Sequence edits in an antibody Fv designed against a bacterial XRE-family HTH domain

The target is the XRE-family helix-turn-helix (HTH) domain of a bacterial DNA-binding transcriptional regulator.

Target sequence: MAEVFGKRVREVRHERGWTQEQLAFEAGVKRAYLSEVENGQRNVSLDVVEKLAKALGVGPEALVAE

Starting Fv, with heavy (HC) and light (LC) chains each numbered sequentially: VH: QVQLQQSGSEMARPGASVKLPCKASGDIRHLPIVHWVKQRHGHGPEWIGNITTQKGKTNYAEKFKNKVTLTVDRSSRTVYMHLSRLTSEDSAVYYCTRRNIYKYVTYWGQGTSLTVSS VL: DILMTQTPLSLPVSLGDQASISCRSSQNLQDSDGDNLLEWYLQRPGQSPKLLIYKASNRASGVPDRFSGSGSGTDFTLKISRVEAEDLGIYYCFQRLQAPLTFGGGTKLEIK

Here is the predicted structure of the unmutated complex.
């Protein structure tokens, strides 16, 4: 679950043309935390899912598996 | 089978505006972002910008920021590119493209050929 | 903006030849997680571009293994081991590291 979510965040971020720094800033999270999330090293709360989805401009379903 | 459907040809006069559709069919669940690309005859492609289909967030190349507006109609699965204050420099083929970012399969519309002439 | 420079502009070949196309970027294309966000596209006359290679070296689905991508940072190469007629057209490199997303100027692969 964490690996799939992290990979989806990273790939949507790449598609937007954003660096980790830019996404972290827009989502209101630390860049180091975002790096851990993208690498599947963190389970994230629903709050963080919503923050990342909002920043990326997608619905949360685009980031969550299945 | 994802397909992106664009109009084939559009004609416009200088100073006018035009609205170019990109309508998706097939399973688009994992294709959340539509890009637009301009290609003038005899030239390479040029990225215009993108739009997220769920929330309508846009990102434009600076040179197109005052020329182009991207919008989405989710109910019809159509993204529109609005071009304003047309000049002959806007004559080009315009492509929309979406990508399955998890499988790296890329879908392109057939392109719309826009001709701006007096 | 990241400038993408391709060489050569035109590459005349005979069928069966090896072809090699170079792309150089004005900035390092490596993302913070190590991926090189460089793609290669083929555009045949009258057609939209087709993705060949993503992340510098990965072949897209359905792309024959005679296509290979290599390089990192600012220097990238596309090789075609044995050119076939369907490989003729214009090749573009493309960076996806940061907006504005940018294409190279193109390399036309054509018969001598």
């Amino acid at each position: 679950m964490a690996e799939v979510f992290g990979k989806r965040v990273r790939e949507v971020r790449h598609e937007r043309g954003w660096t980790q720094e830019q996404l972290a800033f827009e989502a209101g999270v630390k860049r180091a935390y975002l790096s851990e999330v993208e690498n599947g090293q963190r389970n994230v709360s629903l709050d963080v899912v919503e923050k990342l989805a909002k920043a990326l401009g997608v619905g949360p379903e685009a980031l969550v598996a299945e | 089978q994802v397909q992106l459907q664009q109009s084939g040809s559009e004609m416009a006069r200088p100073g006018a505006s035009v609205k170019l559709p990109c309508k998706a069919s097939g399973d688009i669940r994992h294709l959340p972002i539509v890009h637009w690309v301009k290609q003038r005859h005899g030239h390479g492609p040029e990225w215009i910008g993108n739009i997220t289909t769920q929330k309508g967030k846009t990102n434009y190349a600076e040179k197109f920021k005052n020329k182009v507006t991207l919008t989405v109609d989710r109910s019809s699965r159509t993204v529109y590119m609005h071009l304003s204050r047309l000049t002959s420099e806007d004559s080009a083929v315009y492509y929309c493209t979406r990508r399955n970012i998890y499988k790296y399969v890329t879908y392109w519309g057939q392109g719309t050929s826009l001709t701006v002439s007096s | 903006d990241i400038l993408m420079t391709q060489t050569p502009l035109s590459l005349p070949v005979s069928l069966g030849d090896q072809a090699s196309i170079s792309c150089r970027s004005s900035q390092n294309l490596q993302d913070s997680d190590g991926d090189n966000l460089l793609e290669w596209y083929l555009q045949r006359p009258g057609q939209s571009p087709k993705l060949l290679i993503y992340k510098a070296s990965n072949r897209a689905s359905g792309v024959p293994d005679r296509f290979s991508g290599s390089g990192s940072g600012t220097d990238f190469t596309l090789k075609i081991s044995r050119v076939e007629a369907e490989d003729l057209g214009i090749y573009y490199c493309f960076q996806r590291l940061q907006a504005p997303l940018t294409f190279g100027g193109g390399t036309k692969l054509e018969i001598k």

All structures and binding effects described here are computed rather than measured.

Binding is evaluated for LC K55N + LC R96E, which is predicted to hurt it severely. In the parent sequence (the best design so far), LC K55 and LC R96 form salt bridges with target E11 and E15, respectively. The mutant cannot be placed reliably on the target, plausibly because it removes both positive charges and puts an acid near target E15. Neither edit is kept.

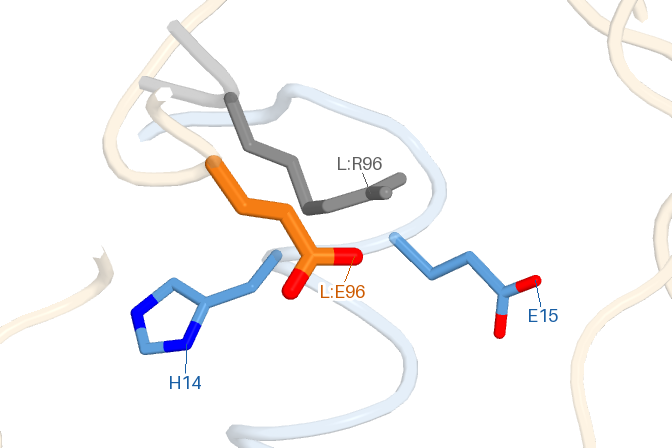
LC R96E beside target H14 and E15, with the old side chain gray, the new one orange and target residues blue. Here and below, any dashes link polar atoms that lie close in one sampled model; only those that persist from model to model count as bonds in the text.

According to the model, HC Q54E + LC R96K probably enhances recognition of the target. LC K96 preserves the salt bridge to target E15, whose backbone gains a hydrogen bond from HC N50. HC E54 still touches target V58, although its charge lies near the similarly charged target E61. The edits' contributions cannot be separated, and both enter the parent sequence.

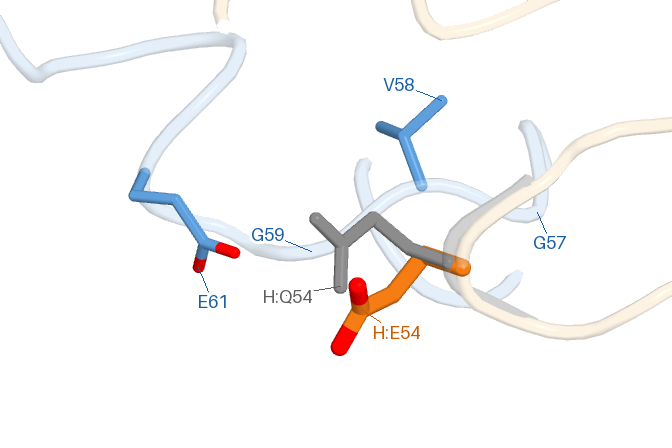
HC Q54E with target G57, V58, G59 and E61.

With HC T52L + LC A99N, affinity is expected to decrease. HC T52 rests against target G57 and hydrogen-bonds to its backbone, whereas leucine retains only the contact with target R16. LC N99 loses the backbone hydrogen bond that alanine makes with target G17. Larger side chains may fit poorly against these glycine-containing loops, and the mutant is discarded.

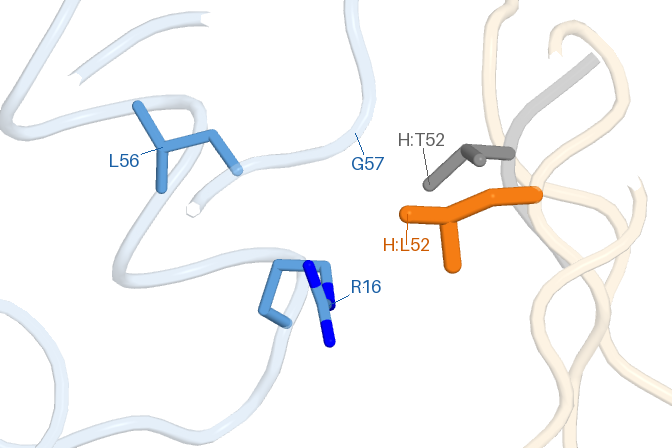
HC T52L with target R16, L56 and G57.

In brief, HC R29F + HC R99L + HC Y102N seems to hurt predicted binding greatly. The edits remove the HC R99 salt bridge to target E15 and the HC Y102 ring lying against target R8, while HC R29 has no persistent contact. No dependable complex emerges to show which change matters most, and none is kept.

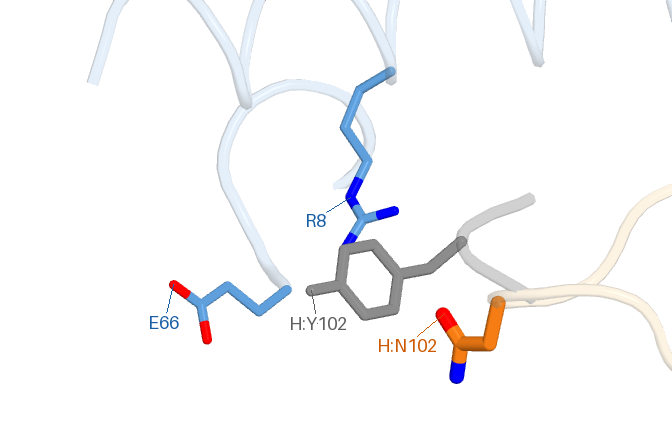
HC Y102N with target R8 and E66.

Binding is computed for HC K55S, which neither helps nor hurts it. The lysine lies against target G57 and V58. Serine gives up the latter contact but hydrogen-bonds to the target G57 backbone, apparently an even exchange. The parent sequence retains lysine.

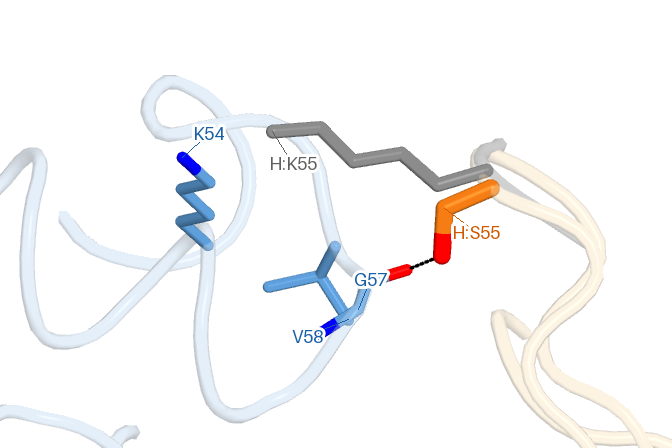
HC K55S with target K54, G57 and V58.

Per the model, HC T52H probably impairs recognition severely. Threonine fits against target R16 and G57, but histidine yields no credible bound arrangement. This single edit suggests that there is too little room for a ring beside the target loop. Threonine stays.

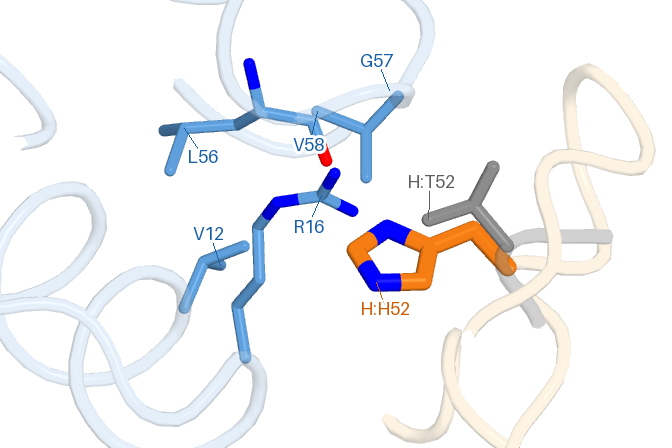
HC T52H with target V12, R16, L56, G57 and V58.

With HC I33Y + LC D35E + LC L101F, predicted affinity increases. HC Y33 keeps the isoleucine's contacts with target E15 and R16 and adds a hydrogen bond to the target L56 backbone. LC F101 settles against target G17, which leucine only grazes. LC E35 brings a negative charge near target E11, where aspartate has no lasting contact. Fuller packing by the aromatic rings may outweigh that repulsion, and all three edits are carried forward.

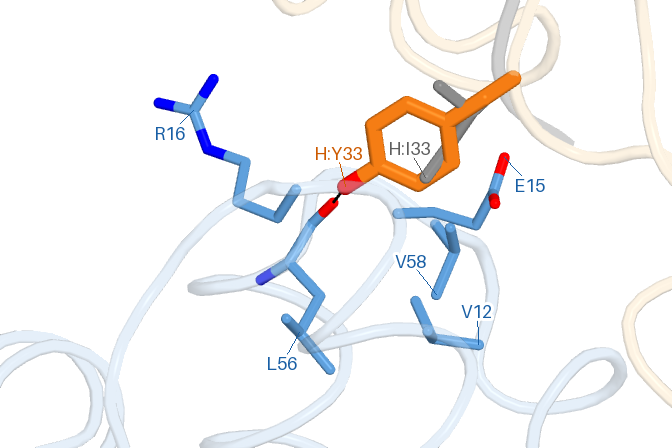
HC I33Y with target V12, E15, R16, L56 and V58.

In short, HC I101G + HC Y102N + LC S32T appears to weaken modelled binding. HC N102 exchanges the tyrosine's packing and hydrogen bond with target R8 for a backbone hydrogen bond to target K7. HC G101 loses glancing contacts with target V12, E15 and A62. Because LC T32 engages target Q20 just as serine does, the HC edits are the likelier cause. The parent sequence is unchanged.

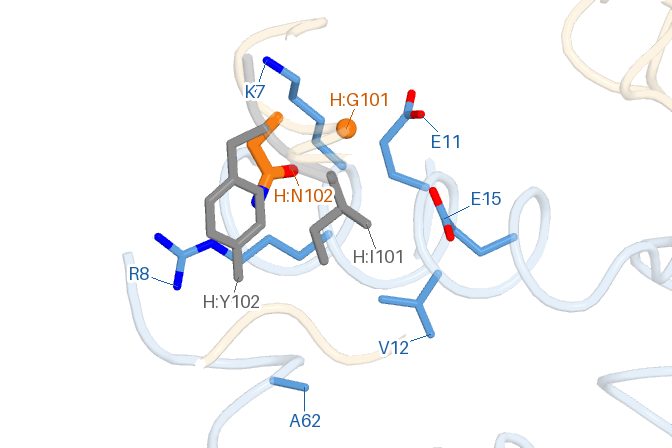
HC Y102N and HC I101G with target K7, R8, E11, V12, E15 and A62.

Binding is evaluated for HC T52S + HC K57S + LC L97P, which is predicted to hurt it. HC S52 keeps the hydrogen bond to target G57 but no longer packs there, and HC S57 loses the lysine's hydrogen bond to the target A55 backbone. LC P97, like leucine, only skims target G17 and W18. A looser hold around target G57 may be responsible, though proline could also strain its own loop. The edits are dropped.

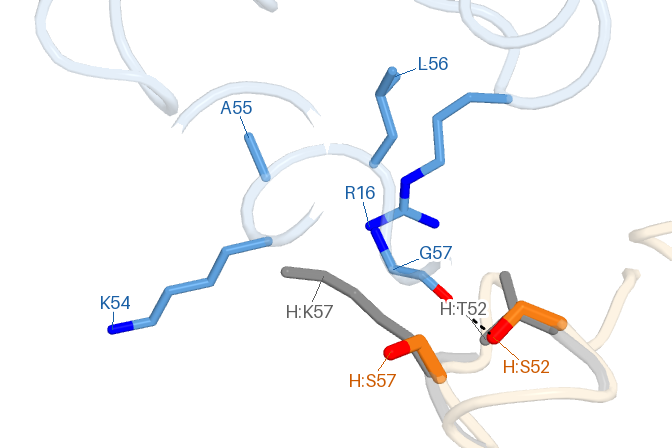
HC K57S and HC T52S with target R16, K54, A55, L56 and G57.

The model indicates that HC H35F + HC N50R + LC S32L probably impairs recognition greatly. In the parent sequence, HC H35 and HC N50 hydrogen-bond to the side chain and backbone of target E15, respectively, and LC S32 to target Q20. The mutant has no well-defined binding mode, perhaps because the bulkier replacements cannot reproduce these polar contacts. It is not retained.

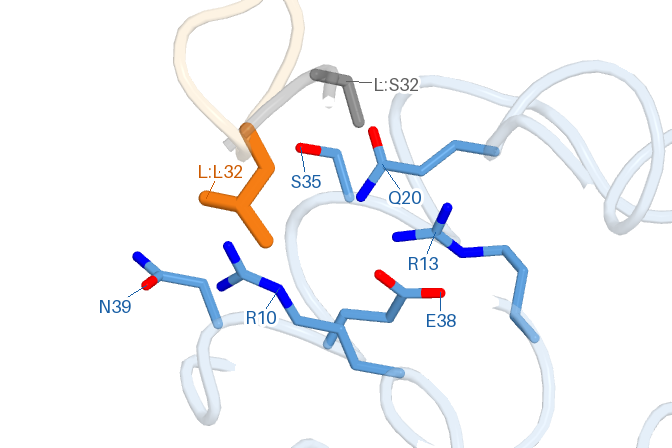
LC S32L with target R10, R13, Q20, S35, E38 and N39.

Given HC R99V + LC D33Q, affinity is expected to fall sharply. LC Q33 hydrogen-bonds to target N39 but loses the aspartate's salt bridge to target R10, and the bridge from LC D31 to target R13 also disappears. HC V99 packs against target E15, which the arginine only brushes in this parent sequence, but offers no countercharge. Poorer charge complementarity is a reasonable explanation, and neither edit is kept.

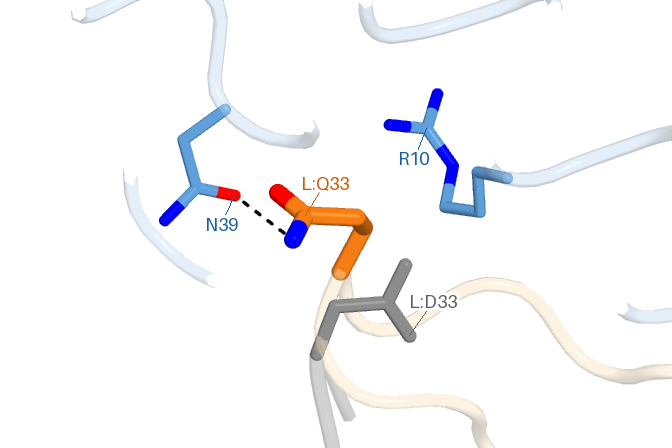
LC D33Q with target R10 and N39.

On balance, HC T52A + LC D31A seems neutral for predicted binding. HC A52 stays against target G57 without the hydrogen bond. LC A31 still touches target H14 but loses its hydrogen bond there and its salt bridge to target R13. New contacts elsewhere, including HC P32 with target V58, may compensate. Small size may matter more than the hydroxyl at HC position 52. The parent sequence stands.

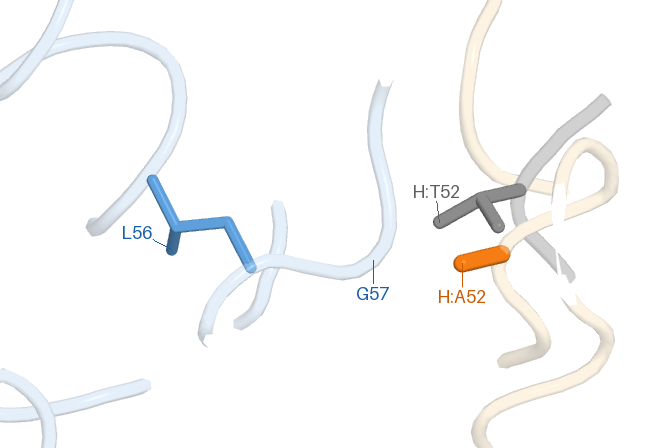
HC T52A with target L56 and G57.

Binding is computed for HC Y102V, which helps it. Valine remains against target R8 while giving up the tyrosine's hydrogen bond to it, so the contacts alone do not explain the gain. A compact nonpolar group may suit the aliphatic part of the arginine. The edit joins the parent sequence.

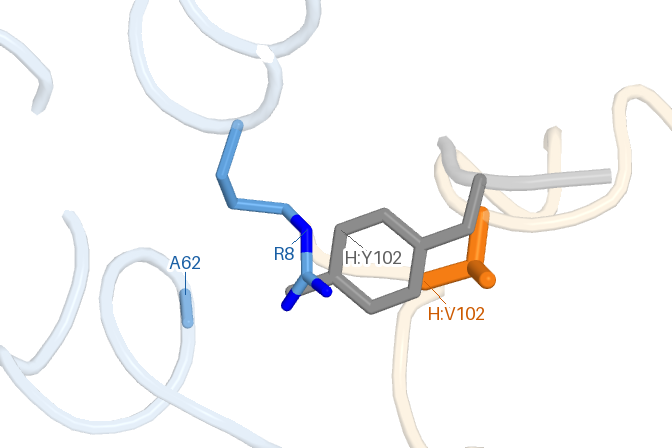
HC Y102V with target R8 and A62.

Per the model, HC Y33F + LC L37M probably leaves recognition intact. HC F33 loses the hydrogen bond to target L56, but keeps its contacts with target E15 and R16 and adds target V12 and V58. LC M37 lies against target H14 as leucine does. Added nonpolar contact may offset the missing hydroxyl, and neither edit is adopted.

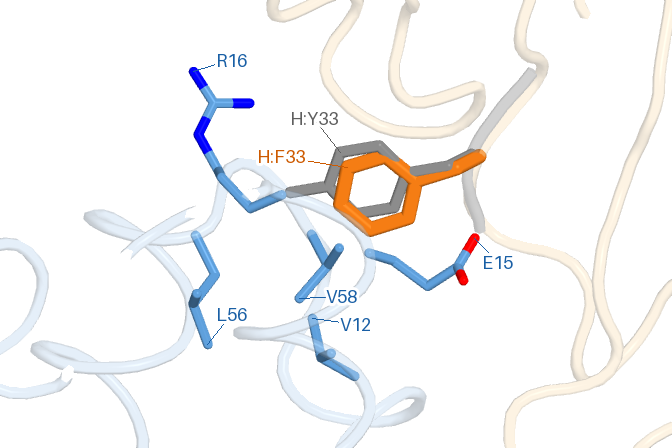
HC Y33F with target V12, E15, R16, L56 and V58.

With HC Y33F + LC D31E, affinity is expected to stay about the same. HC F33 again loses the bond to target L56 and gains contact with target V12. LC E31 preserves the aspartate's salt bridge to target R13 and hydrogen bond to target H14, and remains near the acidic target E38. Both edits appear conservative, and the parent sequence is retained.

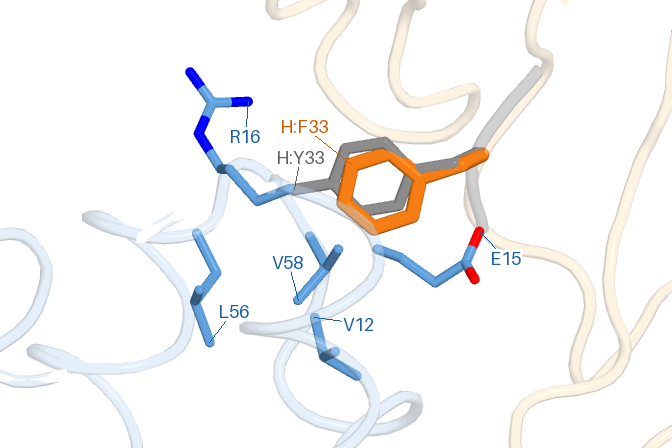
HC Y33F among target V12, E15, R16, L56 and V58.

In brief, HC E54M + LC L97V seems to leave modelled binding unchanged. Methionine removes the like-charge pairing with target E61 but makes only marginal contact with target G59 and E61. LC V97, like leucine, hardly reaches target G17. Both positions appear peripheral, and the edits are not carried forward.

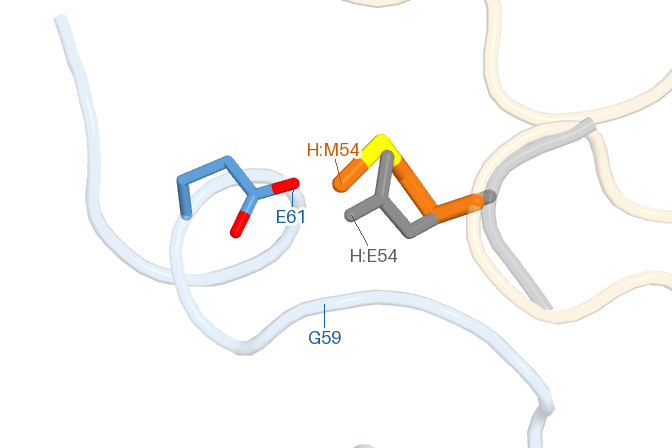
HC E54M with target G59 and E61.

The best design overall carries HC I33Y + HC Q54E + HC Y102V + LC D35E + LC R96K + LC L101F and is predicted to bind far better than the starting Fv.

Final sequence: VH: QVQLQQSGSEMARPGASVKLPCKASGDIRHLPYVHWVKQRHGHGPEWIGNITTEKGKTNYAEKFKNKVTLTVDRSSRTVYMHLSRLTSEDSAVYYCTRRNIVKYVTYWGQGTSLTVSS VL: DILMTQTPLSLPVSLGDQASISCRSSQNLQDSDGENLLEWYLQRPGQSPKLLIYKASNRASGVPDRFSGSGSGTDFTLKISRVEAEDLGIYYCFQKLQAPFTFGGGTKLEIK

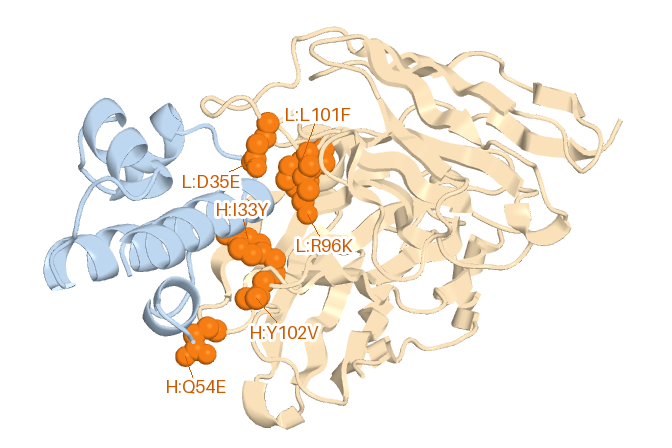
The whole final complex, with the target pale blue, the binder pale orange and side chains that differ from the start as orange spheres.

The predictions favor a binder that complements the charged helix running through target R8 to R16. This means positive side chains at LC 55 and LC 96 for target E11 and E15, an acid at LC 33 for target R10, and hydrogen-bonding residues at HC 35 and HC 50 for target E15. Mutants that remove these features, or HC R99, fare far worse, although each carries several edits. The salt bridge from LC 31 appears more dispensable.

For packing, the predictions favor an aromatic ring at HC 33 over target E15 and R16, and valine at HC 102 against target R8. Phenylalanine at LC 101 covers target G17, though its benefit is not isolated. The loop at target G57 seems best served by a small residue at HC 52, with lysine retained at HC 57. The changes to avoid are added bulk at HC 52, loss of the polar contacts around target E15, and removal of the charges facing target R10, E11 and E15.